# Fitting a minibinder to a plant superoxide dismutase

How can a small protein cover aromatic rings while accommodating the charged groups beside them? This site on superoxide dismutase from Euphyllophyta mixes phenylalanine, tyrosine, tryptophan and histidine with lysine, arginine and glutamate, and any polar group that a binder shields from water needs a new partner. Our starting point is a helical minibinder of 71 residues.

Target sequence: MSSSSSPVQLELKAPPYPLDALEPYMSQKTLEFHWGKHHRGYVDNLNKQIVGTDLHGLALEEIIVKSYNNGNPLPTFNNAAQAWLSIWNHDFFWSSMKPGGGGRPSGLVLELIEREFGSVEALLNEFKQAALTQFGSGWAWLGYKDGKIVVEKTANAVNPLVADYHPLLTVDVWEHAYYLDYQNRRPDFVSTFIENLLSWDAVSERLEEAIAKAA

Starting binder sequence: GLSPEDKQRAKFVDKQEVINFAKALIEYDAEHGNTEATEEYKKLLEMLENVDDPEDIYAIYKAILEYEAAQ

A model of the two together, with the target as the first chain:
Amino acid sequence: MSSSSSPVQLELKAPPYPLDALEPYMSQKTLEFHWGKHHRGYVDNLNKQIVGTDLHGLALEEIIVKSYNNGNPLPTFNNAAQAWLSIWNHDFFWSSMKPGGGGRPSGLVLELIEREFGSVEALLNEFKQAALTQFGSGWAWLGYKDGKIVVEKTANAVNPLVADYHPLLTVDVWEHAYYLDYQNRRPDFVSTFIENLLSWDAVSERLEEAIAKAA
Amino acid sequence: GLSPEDKQRAKFVDKQEVINFAKALIEYDAEHGNTEATEEYKKLLEMLENVDDPEDIYAIYKAILEYEAAQ
């Protein structure tokens, strides 16, 4: 039976800016490697795994949810779960940044930050600490939970699709996210992300989406 | 050897995640005819599959990153 979709394979989503647009804070070489080579490789491998299965033709989120199978993971989930979750996290990461990022939040995002943390600086210090204290490879997050902005960190490819918060922002603190530009200097990378890359526009848009879902 | 900072991070390394990372790079380089890179990452992947010590796993991950940075 024909569905509303006819895709044969998952598509590699491009970042929402040219690959040199984040210079000098994240180099074109880093994006060519991280998105163009590493992320692409995950997408290509997943596409090979779903050929001939009932996952073929599904959107990425549908594949993740179906493979999790209400807490009884299918063999396809166990074989590629980290790759599928990593693909989702990376797509979210690319759109968590923008050319000319950083600066200050406004509107409801600013109101919630000031109410819950006292200041934007206090929130960002907590976010930076989450990113720096994710001692293994992983991610730091801003999320929305119970009317509040929260800070979280996750190991490896752990994914907010099964979490109890709505994601608003993420930073990838896997070494491959920053090594080509910053080597072992994760603190410099995280500071640069916060000051120059972070898209408060993305946070605002995602907060509106989270509130709409809760209604 | 690993720096003290790298030894700290190595305690939390996930072997399967590093394997998945290496395989993604091999997938790309093989498809694009980058034979030298493909062979280098295949050697590192083989080494990776034969070690279980977190510091050895992390050292191989760093070797992959150093190779990529030099390209």

Nothing here is measured: every structure and every effect is a computed prediction. Each round alters the best design so far and is judged against it.

## Round 1

Q: The binder's Phe21 rests against the target's Phe33, His38 and His176, and its backbone hydrogen-bonds to Tyr42. What happens with arginine in place of Phe21?

A: The substitution is predicted to be severely damaging and is dropped. No reliable binding arrangement emerges, probably because a flexible, charged side chain is costly to bury among these rings.

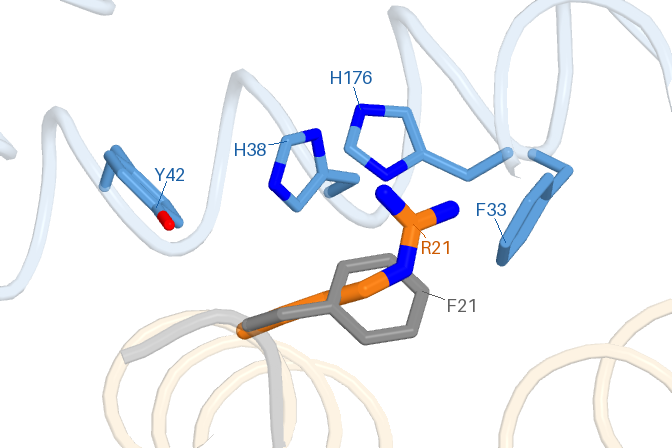
Arginine in place of Phe21, overlaid on the earlier pose, with the old side chain gray, the new one orange, and target Phe33, His38, Tyr42 and His176 blue. In every panel, a dashed line is a polar contact in that particular model; the text goes by what most predictions agree on, which may be fewer bonds.

## Round 2

Q: Binder Leu25 touches target Phe33, Lys37 and His38. Lys62 meets target Tyr179 and hydrogen-bonds to Asn184, while Glu68 lies against target Phe33 and forms a salt bridge with Lys37. What about tyrosine in place of Leu25, asparagine in place of Lys62 and aspartate in place of Glu68?

A: The trio underperforms badly in silico, so the starting design stays. The variant cannot be placed with confidence. Tyrosine may crowd its neighbors, and the shorter side chains may miss their partners, but these effects cannot be separated.

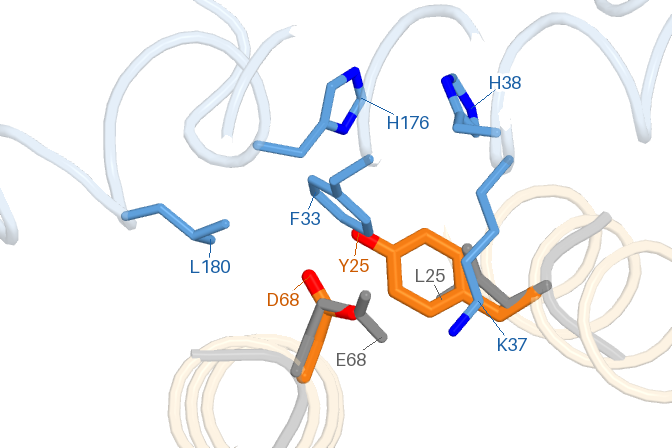
Aspartate in place of Glu68 and tyrosine in place of Leu25, overlaid on the earlier pose, with target Phe33, Lys37 and His38.

## Round 3

Q: Binder Asp6 only grazes target Asn184, Asn20 brushes target Tyr42, and Leu25 sits against target Phe33, Lys37 and His38. What follows from glutamate in place of Asp6, phenylalanine in place of Asn20 and isoleucine in place of Leu25?

A: The combination is predicted to be advantageous, and all three substitutions are carried forward. Glu6 now rests on target Asn184, Phe20 covers target Tyr42 and Asn79, and Ile25 keeps leucine's partners. Elsewhere, binder Glu27 no longer sits near the like-charged target Asp44, and Lys62 loses its hydrogen bond. Added packing plausibly contributes, though no single substitution can claim the gain.

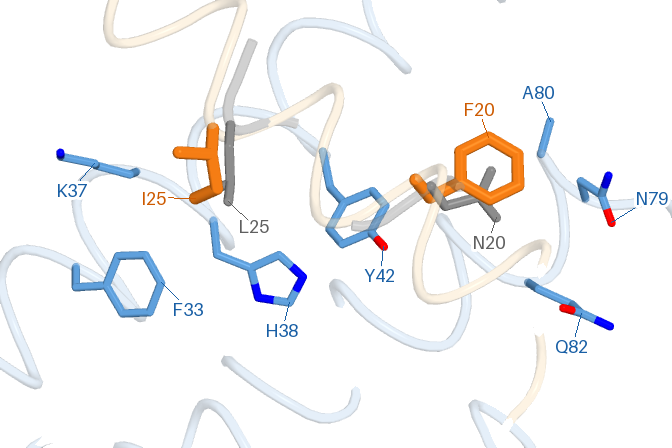
Isoleucine in place of Leu25 and phenylalanine in place of Asn20, with target Phe33, Lys37, His38, Tyr42 and Asn79.

## Round 4

Q: Binder Phe21 still nestles among target Phe33, His38 and His176. How does leucine in place of Phe21 fare?

A: It is expected to hurt greatly and is discarded. The binder docks differently, with Leu21 against target Glu175 and Tyr179. Hydrophobicity alone seems insufficient here, and the size and flatness of the ring probably matter.

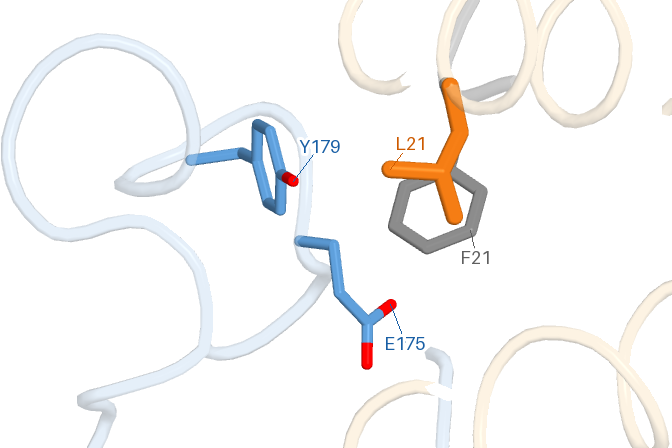
Leucine in place of Phe21, with the old binder overlaid on the new pose beside target Glu175 and Tyr179.

## Round 5

Q: Near the binder's end, Ala70 makes glancing contact with target Lys29. What does threonine in place of Ala70 do?

A: It is predicted to be harmless but brings no gain, so alanine stays. Threonine also just skims Lys29, which suggests that this side chain contributes little.

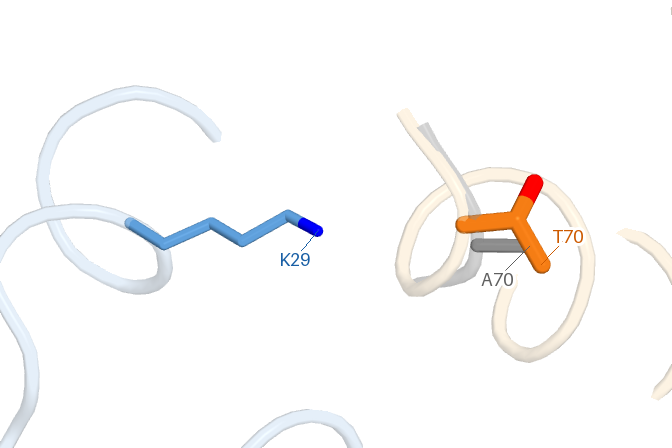
Threonine in place of Ala70, beside target Lys29.

## Round 6

Q: Binder Phe20 lies across target Tyr42 and Asn79. What comes of glutamate in place of Phe20?

A: This variant underperforms by a wide margin in silico, and Phe20 remains. Glu20 hardly reaches Tyr42. Lost packing need not be the main cause, since a negative charge may itself be unwelcome here, although the contacts show no direct repulsion.

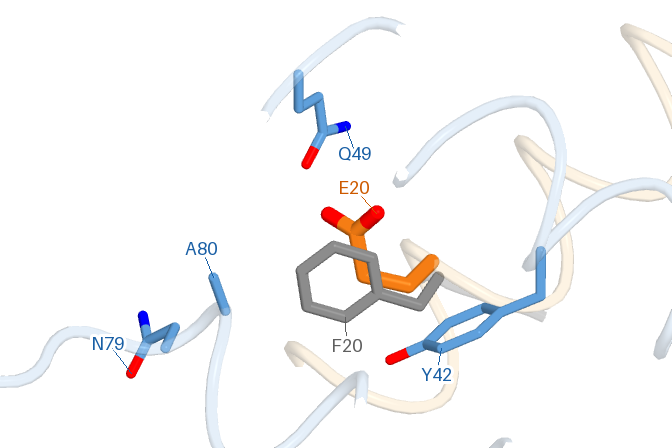
Glutamate in place of Phe20, with target Tyr42, Gln49, Asn79 and Ala80.

## Round 7

Q: Binder Tyr58 leans on target Glu175 and hydrogen-bonds to it. What should we expect from arginine in place of Tyr58?

A: The substitution is predicted to be harmful and is not kept. Arg58 does form a salt bridge with Glu175, but binder Glu6 loses its packing against target Asn184. An ion pair competing with water may be worth less than tyrosine's combined packing and hydrogen bond.

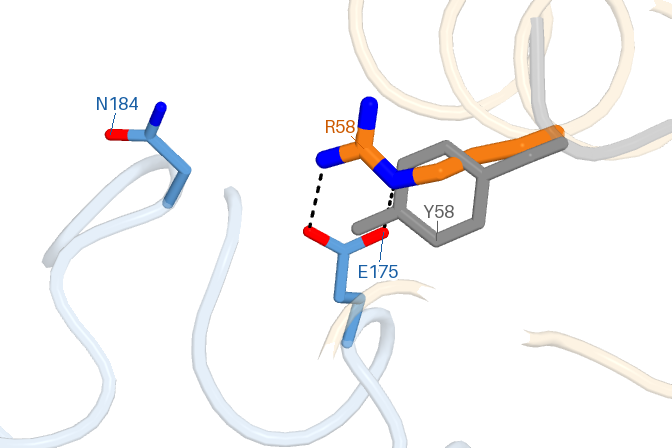
Arginine in place of Tyr58, with target Glu175 and Asn184.

## Round 8

Q: Binder Glu6 touches target Asn184, Gln16 has no lasting partner, and Phe21 contacts target Phe33, His38 and His176. What of arginine in place of Glu6, serine in place of Gln16 and tryptophan in place of Phe21?

A: Together they are predicted to be very damaging, and none is retained. Arg6 leaves Asn184 and grazes target Phe135, Ser16 stays unengaged, and Trp21 keeps phenylalanine's neighbors. The larger ring may fit awkwardly, or the change at position 6 may matter. The contacts do not settle it.

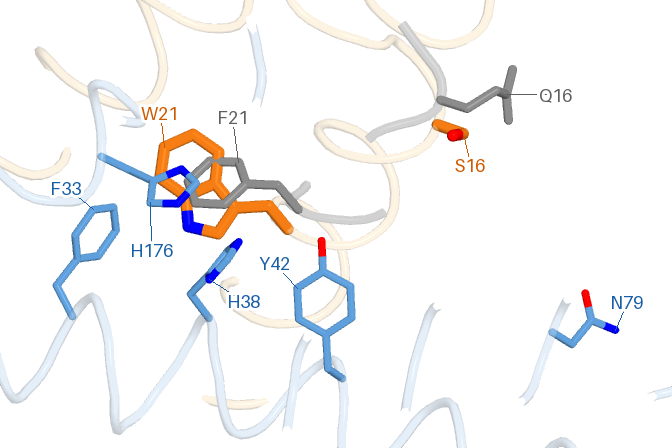
Tryptophan in place of Phe21 and serine in place of Gln16, with target Phe33, His38, Tyr42, Asn79 and His176.

## Round 9

Q: Binder Glu17 lies against target Gln82, Asn156 and Trp174, and Lys62 against target Tyr179. Glu68 engages target Lys29 and Phe33 and pairs with Lys37. What results from glutamine in place of Glu17, tyrosine in place of Lys62 and tyrosine in place of Glu68?

A: In silico the set underperforms heavily, and it is rejected. The binder shifts: Gln17 meets target Tyr42 and Trp174, Tyr62 brushes Glu175, and Tyr68 rests on Leu180. Binder Phe21 also loses target His38. Removing three charges, including the partner of Lys37, may disturb the alignment of both helices.

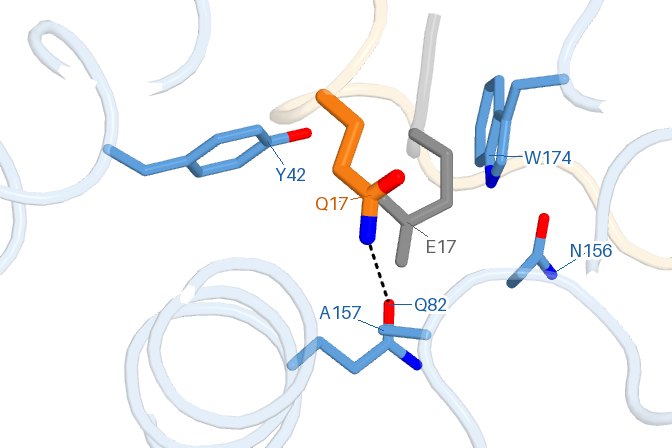
Glutamine in place of Glu17, with target Tyr42, Gln82, Asn156 and Trp174.

## Round 10

Q: Glu27, in the binder's second helix, forms a salt bridge with target Lys48. What happens with proline in place of Glu27?

A: The variant outperforms the best design so far in silico, and Pro27 is carried forward. Proline makes no lasting target contact, but binder Ala24 gains packing against target Tyr42. Proline usually disrupts helices, yet here a local adjustment may seat this one better. The contacts explain the gain only partly.

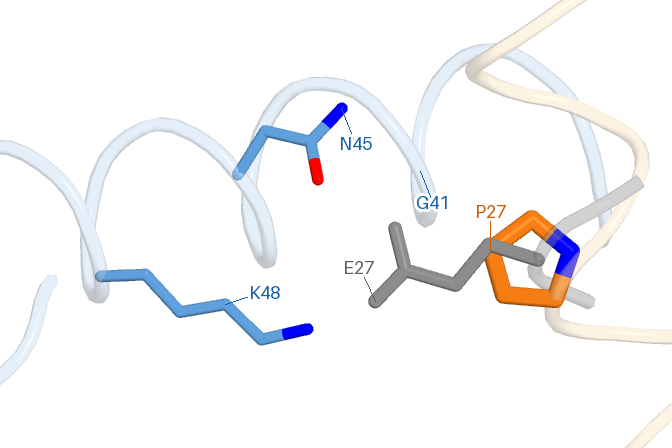
Proline in place of Glu27, with target Gly41, Asn45 and Lys48.

## Round 11

Q: Asp14, in a binder loop, hydrogen-bonds to target Asn156. How does serine in place of Asp14 compare?

A: It is predicted to be tolerated, with no clear change, so Asp14 stays. Ser14 makes only marginal contact with Asn156. The hydrogen bond apparently adds little, perhaps because water can replace it.

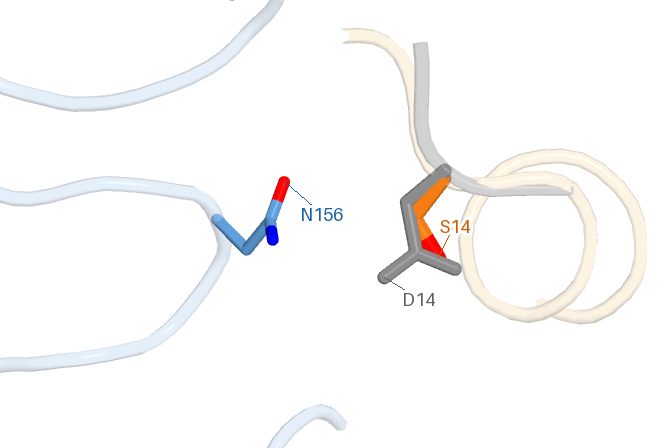
Serine in place of Asp14, beside target Asn156.

## Round 12

Q: Binder Tyr58 retains its packing and hydrogen bond with target Glu175. What does aspartate in place of Tyr58 bring?

A: It is expected to hurt severely, and tyrosine is kept. Asp58 finds no steady partner and the binder shifts, with Lys7 and Ala10 meeting target Phe135 while Glu6 and Arg9 lose their contacts with target Asn184. Like arginine, aspartate removes the ring, and it probably adds repulsion from Glu175.

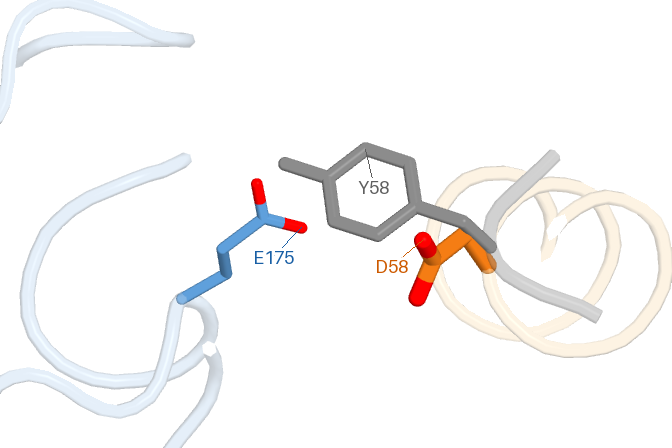
Aspartate in place of Tyr58, with target Glu175.

## Round 13

Q: Binder Ser3 skims target Asn184, Phe20 now covers target Tyr42 and Gln82, and Ile25 contacts target Phe33, Lys37 and His38. What about glutamate in place of Ser3, leucine in place of Phe20 and histidine in place of Ile25?

A: The combination is predicted to be highly harmful and is set aside. Glu3 remains peripheral, and Leu20 scarcely reaches the ring's former partners. His25 keeps isoleucine's contacts and adds a hydrogen bond to target His38. Burying a polar ring may cost more than that bond returns, though the other substitutions could share the blame.

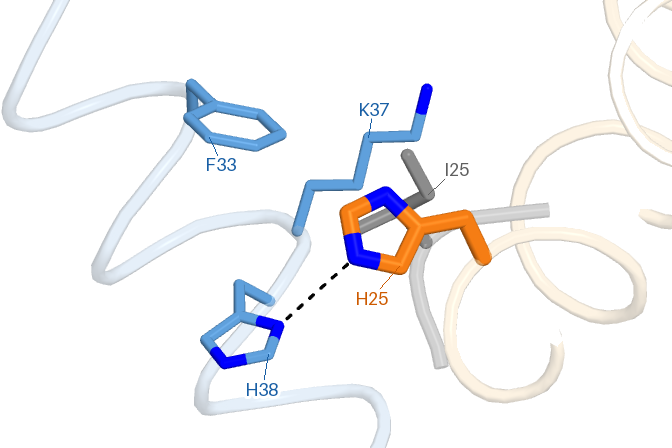
Histidine in place of Ile25, with target Phe33, Lys37 and His38.

## Round 14

Q: Binder Phe21 and Ile25 share target Phe33 and His38 as partners, while Ala70 brushes target Lys29. What follows from leucine in place of Phe21, arginine in place of Ile25 and lysine in place of Ala70?

A: These are predicted to be deeply damaging, and all are dropped. No convincing complex is obtained. Leu21 could be enough to explain this, given round 4, and a charge at position 25 may compound the problem.

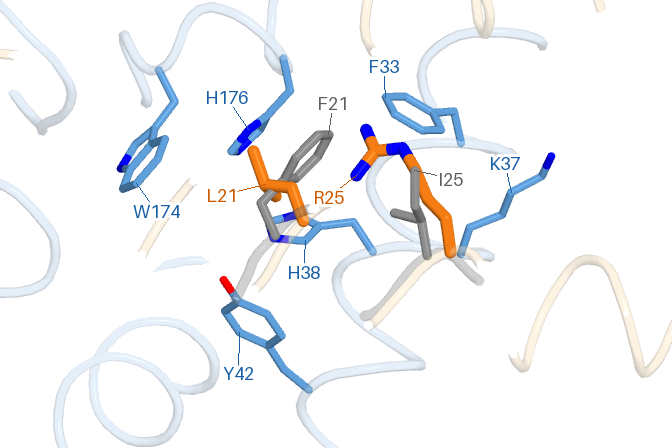
Leucine in place of Phe21 and arginine in place of Ile25, overlaid on the earlier pose, with target Phe33, Lys37, His38 and His176.

## Round 15

Q: Binder Tyr28 lies along target Lys37. What is the effect of aspartate in place of Tyr28?

A: The variant underperforms in silico, so Tyr28 stays. Asp28 pairs with target Lys48, while Lys37 loses its salt bridge to binder Asp29 and its packing with binder Glu68. The new ion pair seems a poor trade for the network around Lys37.

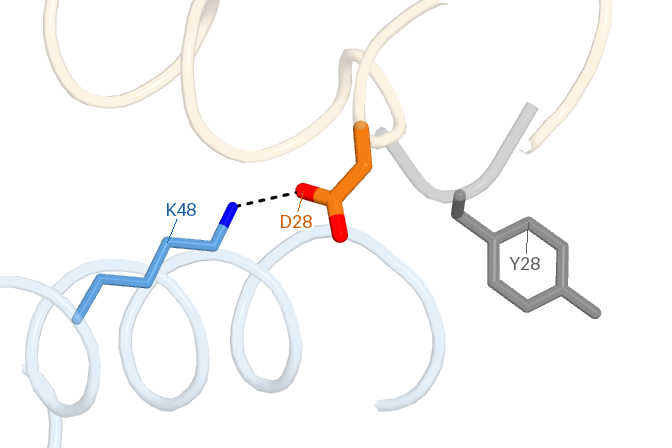
Aspartate in place of Tyr28, with the old binder overlaid on the new pose beside target Lys48.

## Round 16

Q: Binder Phe20 rests on target Tyr42 and Gln82. How does lysine in place of Phe20 fare?

A: Lysine is predicted to be tolerated, performing about equally, and Phe20 is retained. Lys20 only grazes Tyr42, but new hydrogen bonds link binder Ser3 to target Asn184 and the backbone of binder Gln71 to target Lys29, perhaps compensating. Since lysine also gives up the ring's packing, glutamate's result in round 6 more likely reflects its negative charge.

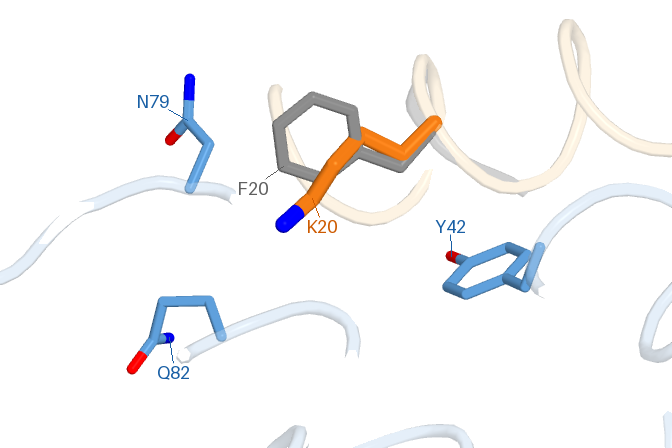
Lysine in place of Phe20, with target Tyr42, Asn79 and Gln82.

## Round 17

Q: In the binder's fourth helix, the backbone of Ala69 hydrogen-bonds to target Lys29. What happens with proline in place of Ala69?

A: This is expected to hurt greatly and is not adopted. The binder finds no dependable placement. Proline lacks a backbone amide hydrogen and may distort the turn that presents binder Leu65 and Glu68 to the target.

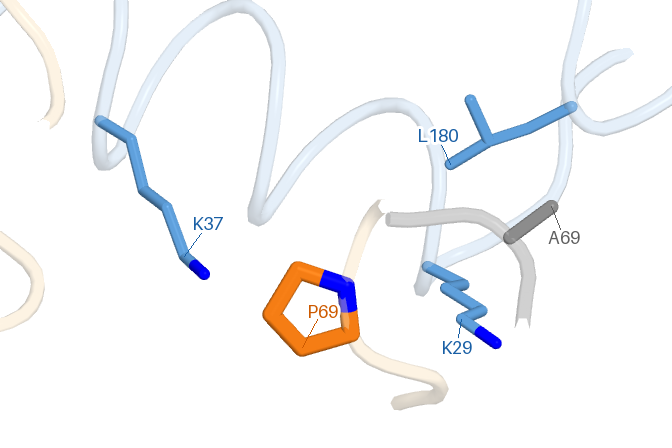
Proline in place of Ala69, overlaid on the earlier pose, with target Lys29, Lys37 and Leu180.

## What this target wants

The best design overall comes from round 10 and far outperforms the start in silico, with a confidently predicted interface. It carries glutamate in place of Asp6, phenylalanine in place of Asn20, isoleucine in place of Leu25 and proline in place of Glu27.

Final binder sequence: GLSPEEKQRAKFVDKQEVIFFAKAIIPYDAEHGNTEATEEYKKLLEMLENVDDPEDIYAIYKAILEYEAAQ

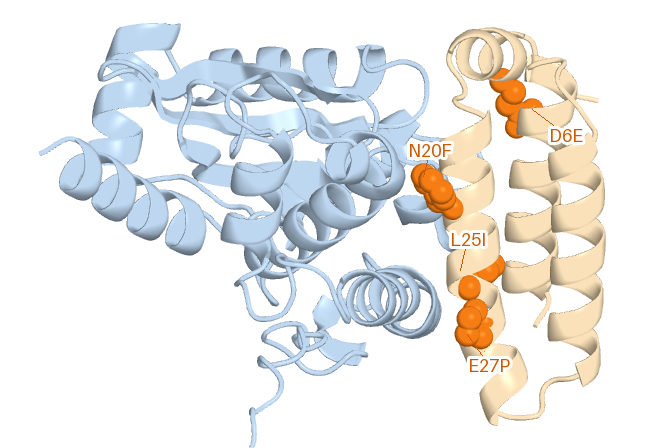
The whole final complex, with the target pale blue, the binder pale orange, and side chains that differ from the start as orange spheres.

The predictions favor phenylalanine at binder position 21, among target Phe33, His38 and His176, with an aliphatic neighbor such as isoleucine at 25. They also favor tyrosine at 58 against target Glu175, and tyrosine at 28, which joins binder Asp29 and Glu68 around target Lys37. Binder Tyr61, Leu65 and Glu66 cover target Glu175, His176 and Tyr179 in the model, though their importance is untested.

Other binder positions allow more freedom. Position 20 accepts phenylalanine or lysine, 14 accepts serine, 70 accepts threonine, and 27 does better with proline than with glutamate.

The predictions argue against leucine or arginine at 21, negative charge at 20, 28 or 58, and proline at 69. At positions 28 and 58 alike, they prefer a well-packed tyrosine to a new salt bridge.